Engineer: This site on thioredoxin from Listeriaceae mixes exposed hydrophobic side chains with several acids and arginines. A binder has to cover the greasy parts while accommodating both kinds of charge. Ours is a nanobody, numbered sequentially along its chain.

The target: MTSIEIKSLEEFQNHMASEELVYVDFWKDNCPNCKMLDLSFQEFNNSAQAEKVKVLKVKLEEMGENFFFEQDIRQTPTLVLYKGGEELTRLNGFIPPNKIEEILEQNA

The starting binder: EVQLVESGGGLVQAGESLRLSCAASGSLSKYHSPGWYRQPPGKQREGVAAISNNNATRYAESVKGRFAISKANAKNTVYLQMNSLRPEDTAVYYCKVRRGIVSYWGQGTQVTVSS

Folding the sequences together gives this model.
Amino acid sequence: MTSIEIKSLEEFQNHMASEELVYVDFWKDNCPNCKMLDLSFQEFNNSAQAEKVKVLKVKLEEMGENFFFEQDIRQTPTLVLYKGGEELTRLNGFIPPNKIEEILEQNA
Amino acid sequence: EVQLVESGGGLVQAGESLRLSCAASGSLSKYHSPGWYRQPPGKQREGVAAISNNNATRYAESVKGRFAISKANAKNTVYLQMNSLRPEDTAVYYCKVRRGIVSYWGQGTQVTVSS
């Protein structure tokens, strides 16, 4: 799967312009569950489904608290699935690899 | 494309209350996180309050206990009750809704709190 660290609003918007499925991982420093979610994506990357989705990494310290407020991110990590810029679902906290795959299949 | 119109701003004295309204041109149920933002003089816009589709509320720490957000879906309107106003609450207040990654903003209403 393609995993991209987002550094600006413009970059975030550019990746959302397609009809592709996109996971967004909203995370921060000093966040144990954020590290656990990274491990889940490492395992998910072994799945055949990993080729069907792009993952954007959006960091609180880089993008700012106002951006997180505007996206209604109330805790970290929060994982959101988009298609064509439309939000399909979101989950808070640690998500295991099989759940990442299941959500993708349910929204494909 | 939804249009948002804020009203209810004005000049008040510290300790007084105001109620802001935000009328949406279409169904609010199609949008996420209706909310209020403010831009104090010479500062960047900051989040004030938001309400989710399941009525969960979120507030900036500086307004907790003083402000209350609500919505009336039948009227496509979002409200901000502002109690115990302070001079530092002086700002242009904006209503906002979100659909996916796109935010839709109102034009703003001025709130001025004199000491």

Analyst: All structures and binding outcomes here are computed, not measured.

Engineer: The first trial puts proline in place of Arg98 and glutamine in place of Arg99, in the binder's CDR3. Arg98 forms a salt bridge with the target's Glu87 and hydrogen-bonds to its Glu70 backbone; Arg99 pairs with its Glu86. What happens to affinity?

Analyst: Predicted affinity falls, and no reliable binding geometry emerges. Removing positive charge opposite those acids is a plausible cause, though proline also constrains the loop.

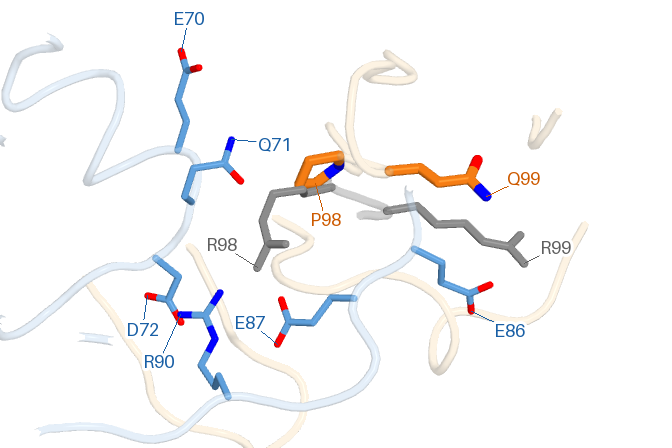
Proline in place of Arg98 and glutamine in place of Arg99 near the target's Glu70, Glu86 and Glu87, with old side chains gray, new ones orange and target residues blue. Only one of the repeated predictions is pictured each time, with dashes for its possible hydrogen bonds; some don't hold up in repeat predictions, and the text doesn't count them.

Engineer: In CDR1, Ser33 hydrogen-bonds to the target's Asp72. Would threonine in place of Ser33 make the binder better?

Analyst: Probably not; it looks worse, with no dependable placement on the target. Threonine keeps the hydroxyl, so its branching methyl may disturb the local geometry.

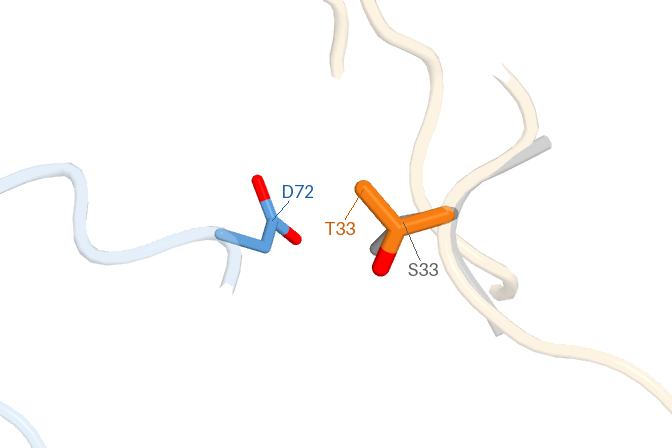
Threonine in place of Ser33, with the target's Asp72.

Engineer: Ala56 in CDR2 makes a backbone hydrogen bond with the target's Arg74. Ile101 in CDR3 rests against the target's Phe12, Gln13, Met16 and Tyr82. Is proline in place of Ala56, with threonine in place of Ile101, deleterious?

Analyst: Yes, it is predicted to be, and the docking becomes uncertain. Proline lacks a backbone NH, and threonine offers that hydrophobic patch less surface. Either could be responsible.

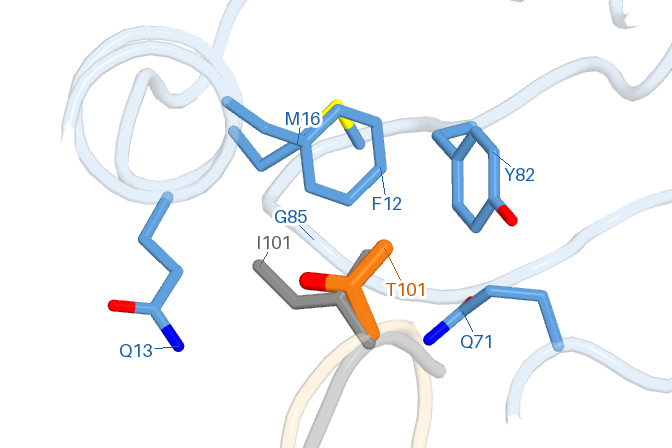
Threonine in place of Ile101, with the target's Phe12, Met16 and Tyr82.

Engineer: True or false: tryptophan in place of Ser33, threonine in place of Arg98 and histidine in place of Ile101 strengthen binding. These positions face the target's Asp72, Glu87 and hydrophobic patch, respectively.

Analyst: False; modelled binding gets weaker, with no convincing complex. Added bulk, a lost charge and a more polar contact may all contribute.

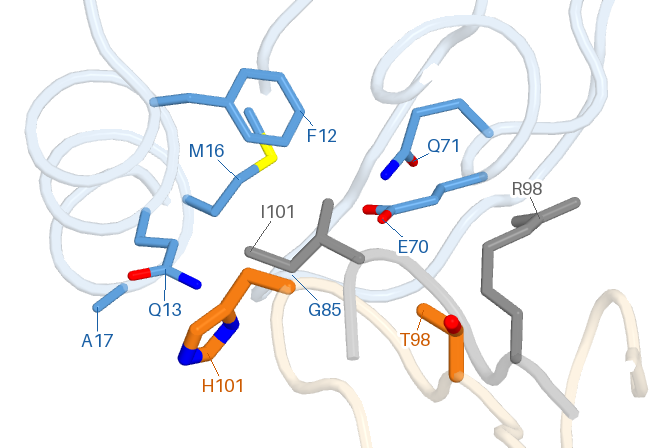
Histidine in place of Ile101 and threonine in place of Arg98, with the target's Phe12, Met16, Glu70 and Gln71.

Engineer: His32 in CDR1 has no lasting target contact. Should aspartate in place of His32 be avoided?

Analyst: No, it boosts predicted binding and becomes the baseline. Asp32 sits near the target's Glu87, a like charge, so direct contacts don't explain the gain. The binder's Gly47 gains a backbone hydrogen bond with the target's Asn66, perhaps reflecting a shifted fit.

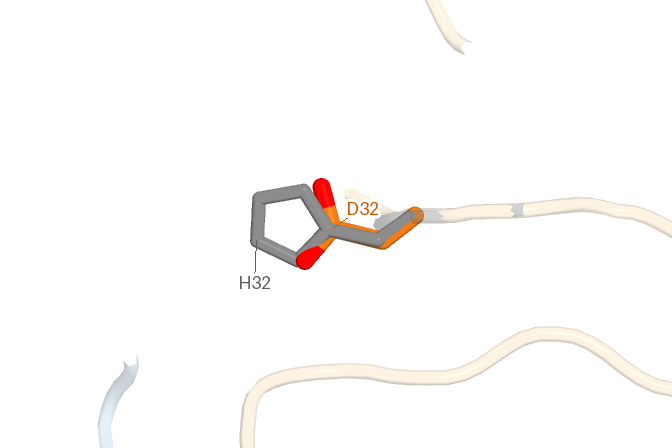
Aspartate in place of His32, with no target residue near enough to be drawn.

Engineer: What happens with aspartate in place of Asn55, in CDR2, and asparagine in place of Ser103, in CDR3? Neither original residue consistently touches the target.

Analyst: Computed affinity rises, and both join the baseline. Asn103 hydrogen-bonds to the target's Glu70, while Asp55 makes no stable contact. The longer amide's reach may help, but this trial doesn't separate the mutations.

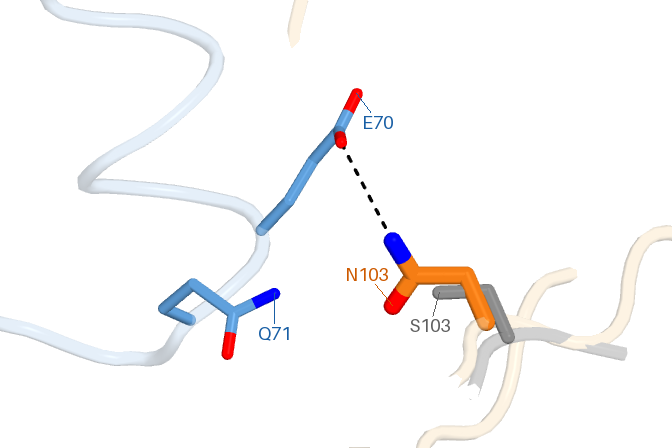
Asparagine in place of Ser103, with the target's Glu70 and Gln71.

Engineer: Ser52 in CDR2 grazes the target's Asp72 and Arg74. Nearby Arg58 pairs with that Asp72, hydrogen-bonds to the target's Ile73 backbone and lies against its Phe69 and Arg74. Arg99 still pairs with its Glu86. Would glycine in place of Ser52, lysine in place of Arg58 and leucine in place of Arg99 be better?

Analyst: Probably not; it looks far worse, without a credible bound arrangement. Leucine cannot form the salt bridge, and glycine may loosen CDR2, but the blame can't be assigned.

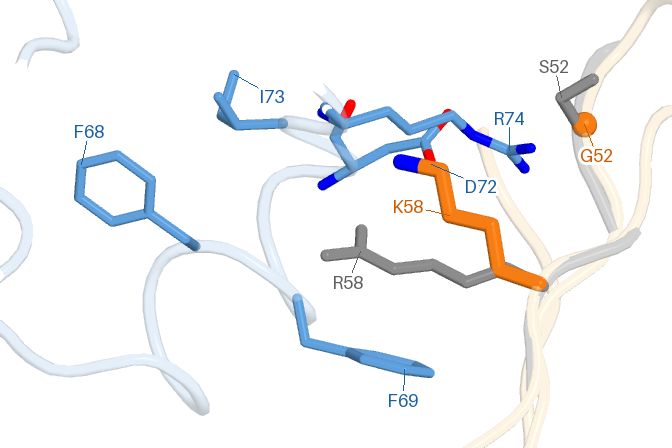
Lysine in place of Arg58 and glycine in place of Ser52, overlaid on the baseline's pose near the target's Phe69, Asp72 and Arg74.

Engineer: Is leucine in place of Ser33, with tryptophan in place of Asn103, deleterious? The current residues hydrogen-bond to the target's Asp72 and Glu70, respectively.

Analyst: Yes, severely so in the prediction, which finds no secure pose. Bulky hydrophobic groups probably suit these acidic neighbors poorly.

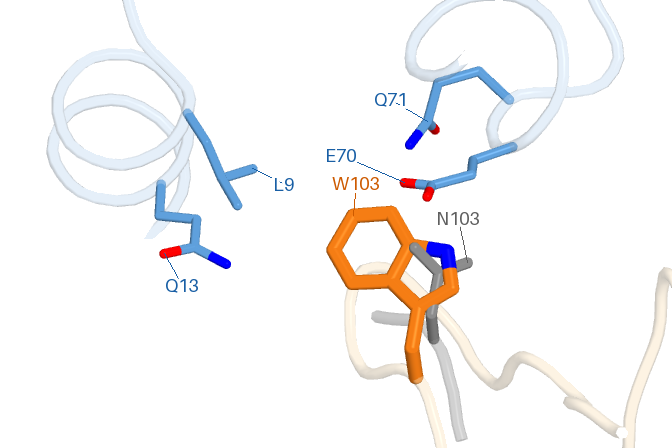
Tryptophan in place of Asn103, with the target's Gln13, Glu70 and Gln71.

Engineer: True or false: arginine in place of Ser33, asparagine in place of Ala56 and glutamate in place of Ile101 strengthen binding. The originals meet the target's Asp72, Arg74 and hydrophobic patch.

Analyst: False; expected binding gets much weaker, and the placement is unreliable. Arginine may be too large despite its complementary charge, and burying glutamate against hydrophobic residues is usually costly.

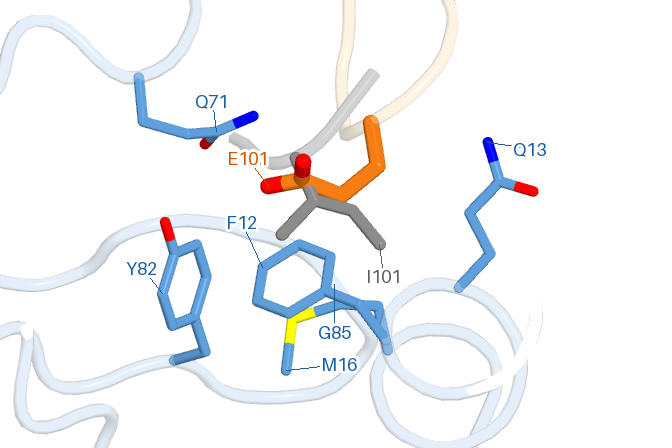
Glutamate in place of Ile101, with the target's Phe12, Met16 and Tyr82.

Engineer: Should histidine in place of Arg99, the partner of the target's Glu86, be avoided?

Analyst: Yes, predicted binding drops. His99 still touches Glu86 and hydrogen-bonds to it, but the salt bridge is gone. Histidine is mostly uncharged at neutral pH, so this lone mutation suggests the charge matters.

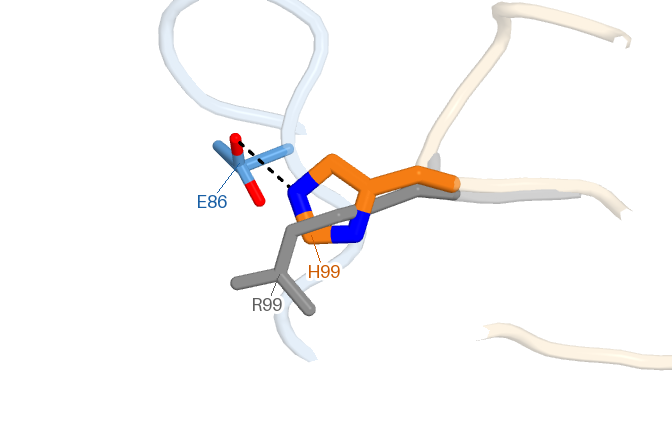
Histidine in place of Arg99, with the target's Glu86.

Engineer: What happens with valine in place of Pro34, threonine in place of Ser52 and methionine in place of Arg58? Pro34 in CDR1 has no persistent target contact, Ser52 only slight ones, and Arg58 pairs with the target's Asp72 beside its Arg74.

Analyst: Predicted affinity rises sharply, and all three enter the baseline. Met58 lies against the target's Phe69, Asp72 and Arg74, Thr52 skims Asp72, and Val34 makes no regular contact. The binder's Arg98 now pairs with Asp72, though its Ala56 loses the backbone bond to Arg74. Methionine may preserve packing while relieving repulsion from Arg74, but no mutation is isolated.

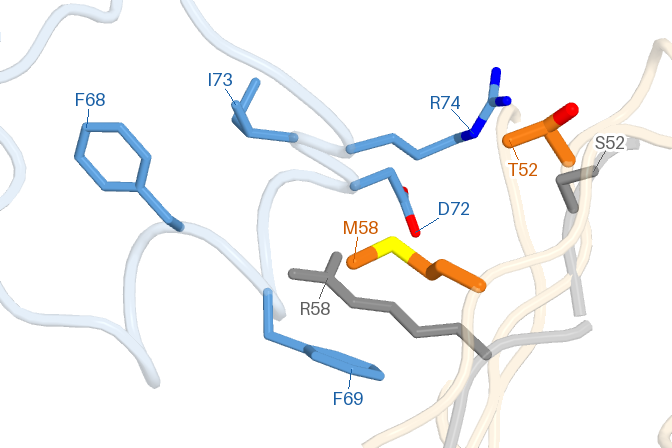
Methionine in place of Arg58 and threonine in place of Ser52, with the target's Phe69, Asp72 and Arg74.

Engineer: Would lysine in place of Thr52, aspartate in place of Ala56 and histidine in place of Asn103 be better? Thr52 skims the target's Asp72, Ala56 rests on its Arg74, and Asn103 now only brushes its Glu70 and Gln71.

Analyst: Probably not; it looks about unchanged, so the baseline stays. Lys52 contacts Asp72 but approaches the target's positive Arg90, Asp56 loses touch, and His103 rests on Glu70. Gains and losses may cancel.

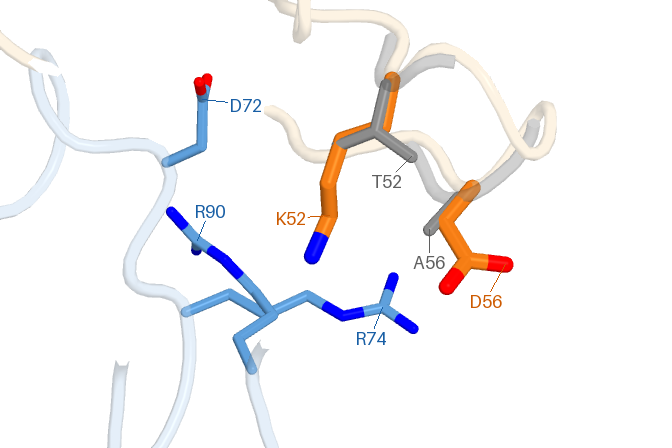
Lysine in place of Thr52 and aspartate in place of Ala56, with the target's Asp72, Arg74 and Arg90.

Engineer: Is asparagine in place of Ser33, with asparagine in place of Thr57 and histidine in place of Asn103, deleterious? Ser33 bonds to the target's Asp72, Thr57 in CDR2 grazes its Arg74, and Asn103 brushes its Glu70.

Analyst: Yes, modelled binding weakens. Yet Asn33 keeps the hydrogen bond, Asn57 still grazes Arg74, and His103 contacts Glu70. The binder's Asp32 stops touching the target's Glu87 while other contacts appear, leaving no clear explanation.

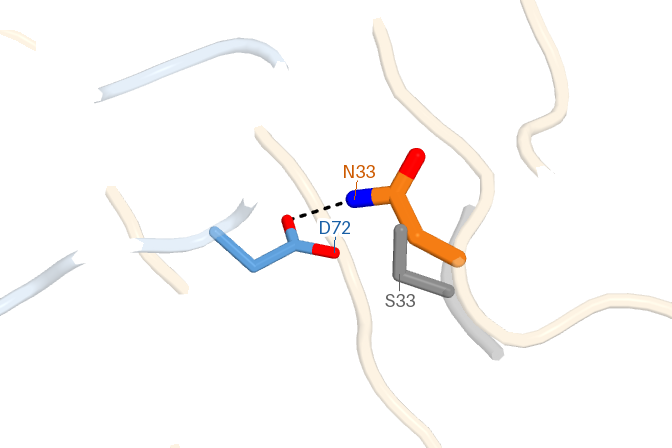
Asparagine in place of Ser33, with the target's Asp72.

Engineer: True or false: asparagine in place of Asp55, asparagine in place of Met58 and serine in place of Asn103 strengthen binding. Of the originals, only Met58 makes substantial contact, with the target's Phe69, Asp72 and Arg74.

Analyst: False; predicted binding is essentially unchanged, and the baseline stands. Asn58 still meets Phe69 and Arg74, while Asn55 and Ser103 have no steady partners. Being uncharged may matter more at position 58 than being methionine.

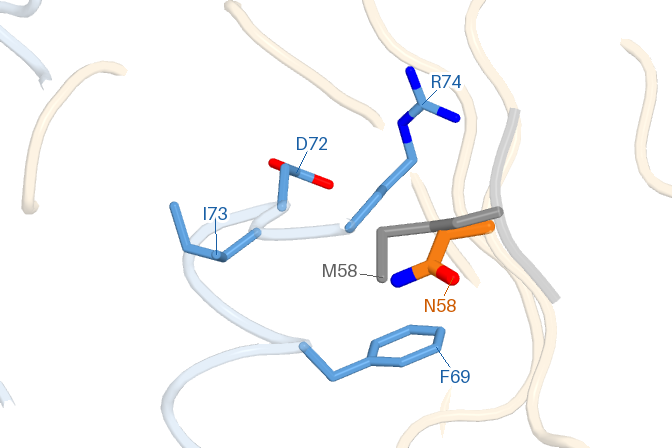
Asparagine in place of Met58, with the target's Phe69, Asp72 and Arg74.

Engineer: Ala50 in CDR2 lightly touches the target's Phe69 and Asp72. In CDR3, Lys96 hydrogen-bonds to the target's Glu70 backbone, and Gly100 skirts its Tyr82 and Gly85 through Glu87. Should tyrosine in place of Ala50, tyrosine in place of Lys96 and arginine in place of Gly100 be avoided?

Analyst: Yes, computed binding drops steeply, with no trustworthy pose. Enlarging two small residues may cause crowding, and lysine's bonding group is lost.

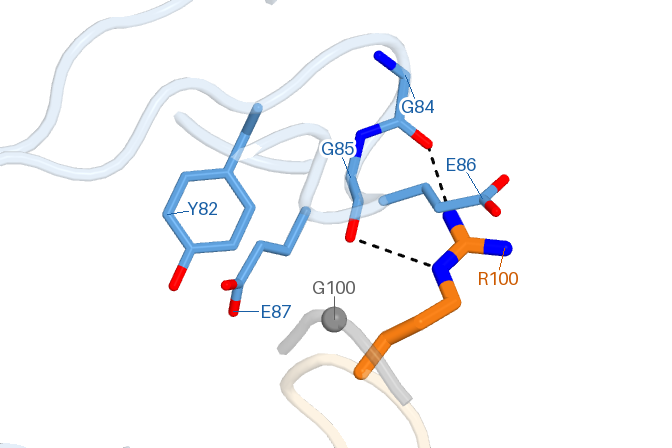
Arginine in place of Gly100, with the target's Tyr82, Gly85, Glu86 and Glu87.

Engineer: What happens with proline in place of Ala50, asparagine in place of Lys96 and leucine in place of Asn103? The originals all border or bond to the target's stretch from Phe69 to Asp72.

Analyst: Predicted affinity falls a long way, and the bound geometry is unresolved. Proline may distort the binder's strand, and asparagine may not reach the target's Glu70 backbone.

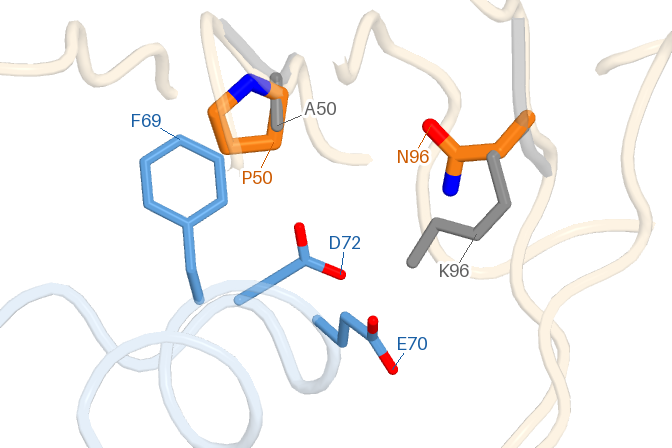
Proline in place of Ala50 and asparagine in place of Lys96, overlaid on the baseline's pose near the target's Phe69, Glu70 and Asp72.

Engineer: Which design is best overall?

Analyst: The baseline carrying Asp32, Val34, Thr52, Asp55, Met58 and Asn103. It is predicted to bind far better than the starting nanobody, with a confidently modelled interface.

Its sequence: EVQLVESGGGLVQAGESLRLSCAASGSLSKYDSVGWYRQPPGKQREGVAAITNNDATMYAESVKGRFAISKANAKNTVYLQMNSLRPEDTAVYYCKVRRGIVNYWGQGTQVTVSS

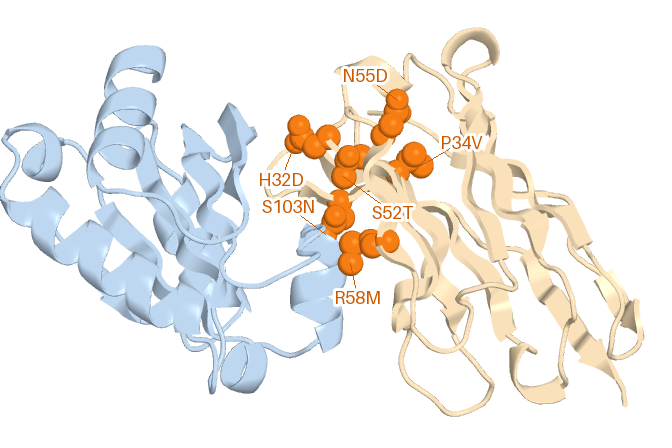
The whole final complex, with the target pale blue, the binder pale orange and side chains that differ from the start as orange spheres.

Engineer: What does this target want from a binder?

Analyst: The predictions favor positive charge facing its acids: the binder's Arg99 against Glu86, Arg98 against Asp72 and Glu87, and Lys96 at the Glu70 backbone. They favor the binder's small Ser33 for bonding to Asp72, and its hydrophobic Ile101 over the target's Phe12, Met16 and Tyr82, with a backbone bond to the target's Gly85. An uncharged binder residue at position 58 appears to suit the target's Phe69 and Arg74. The framework's Tyr37, Arg45 and Trp105, never varied, contact the target's helix around Asn66 to Glu70.

On the binder, the predictions argue against enlarging Ser33 or removing Arg99's charge, each of which hurts alone. Polar residues at 101, replacements for Lys96 or Arg98, and changes to Ala50 or Gly100 also look unfavorable, though that evidence comes only from combined mutations.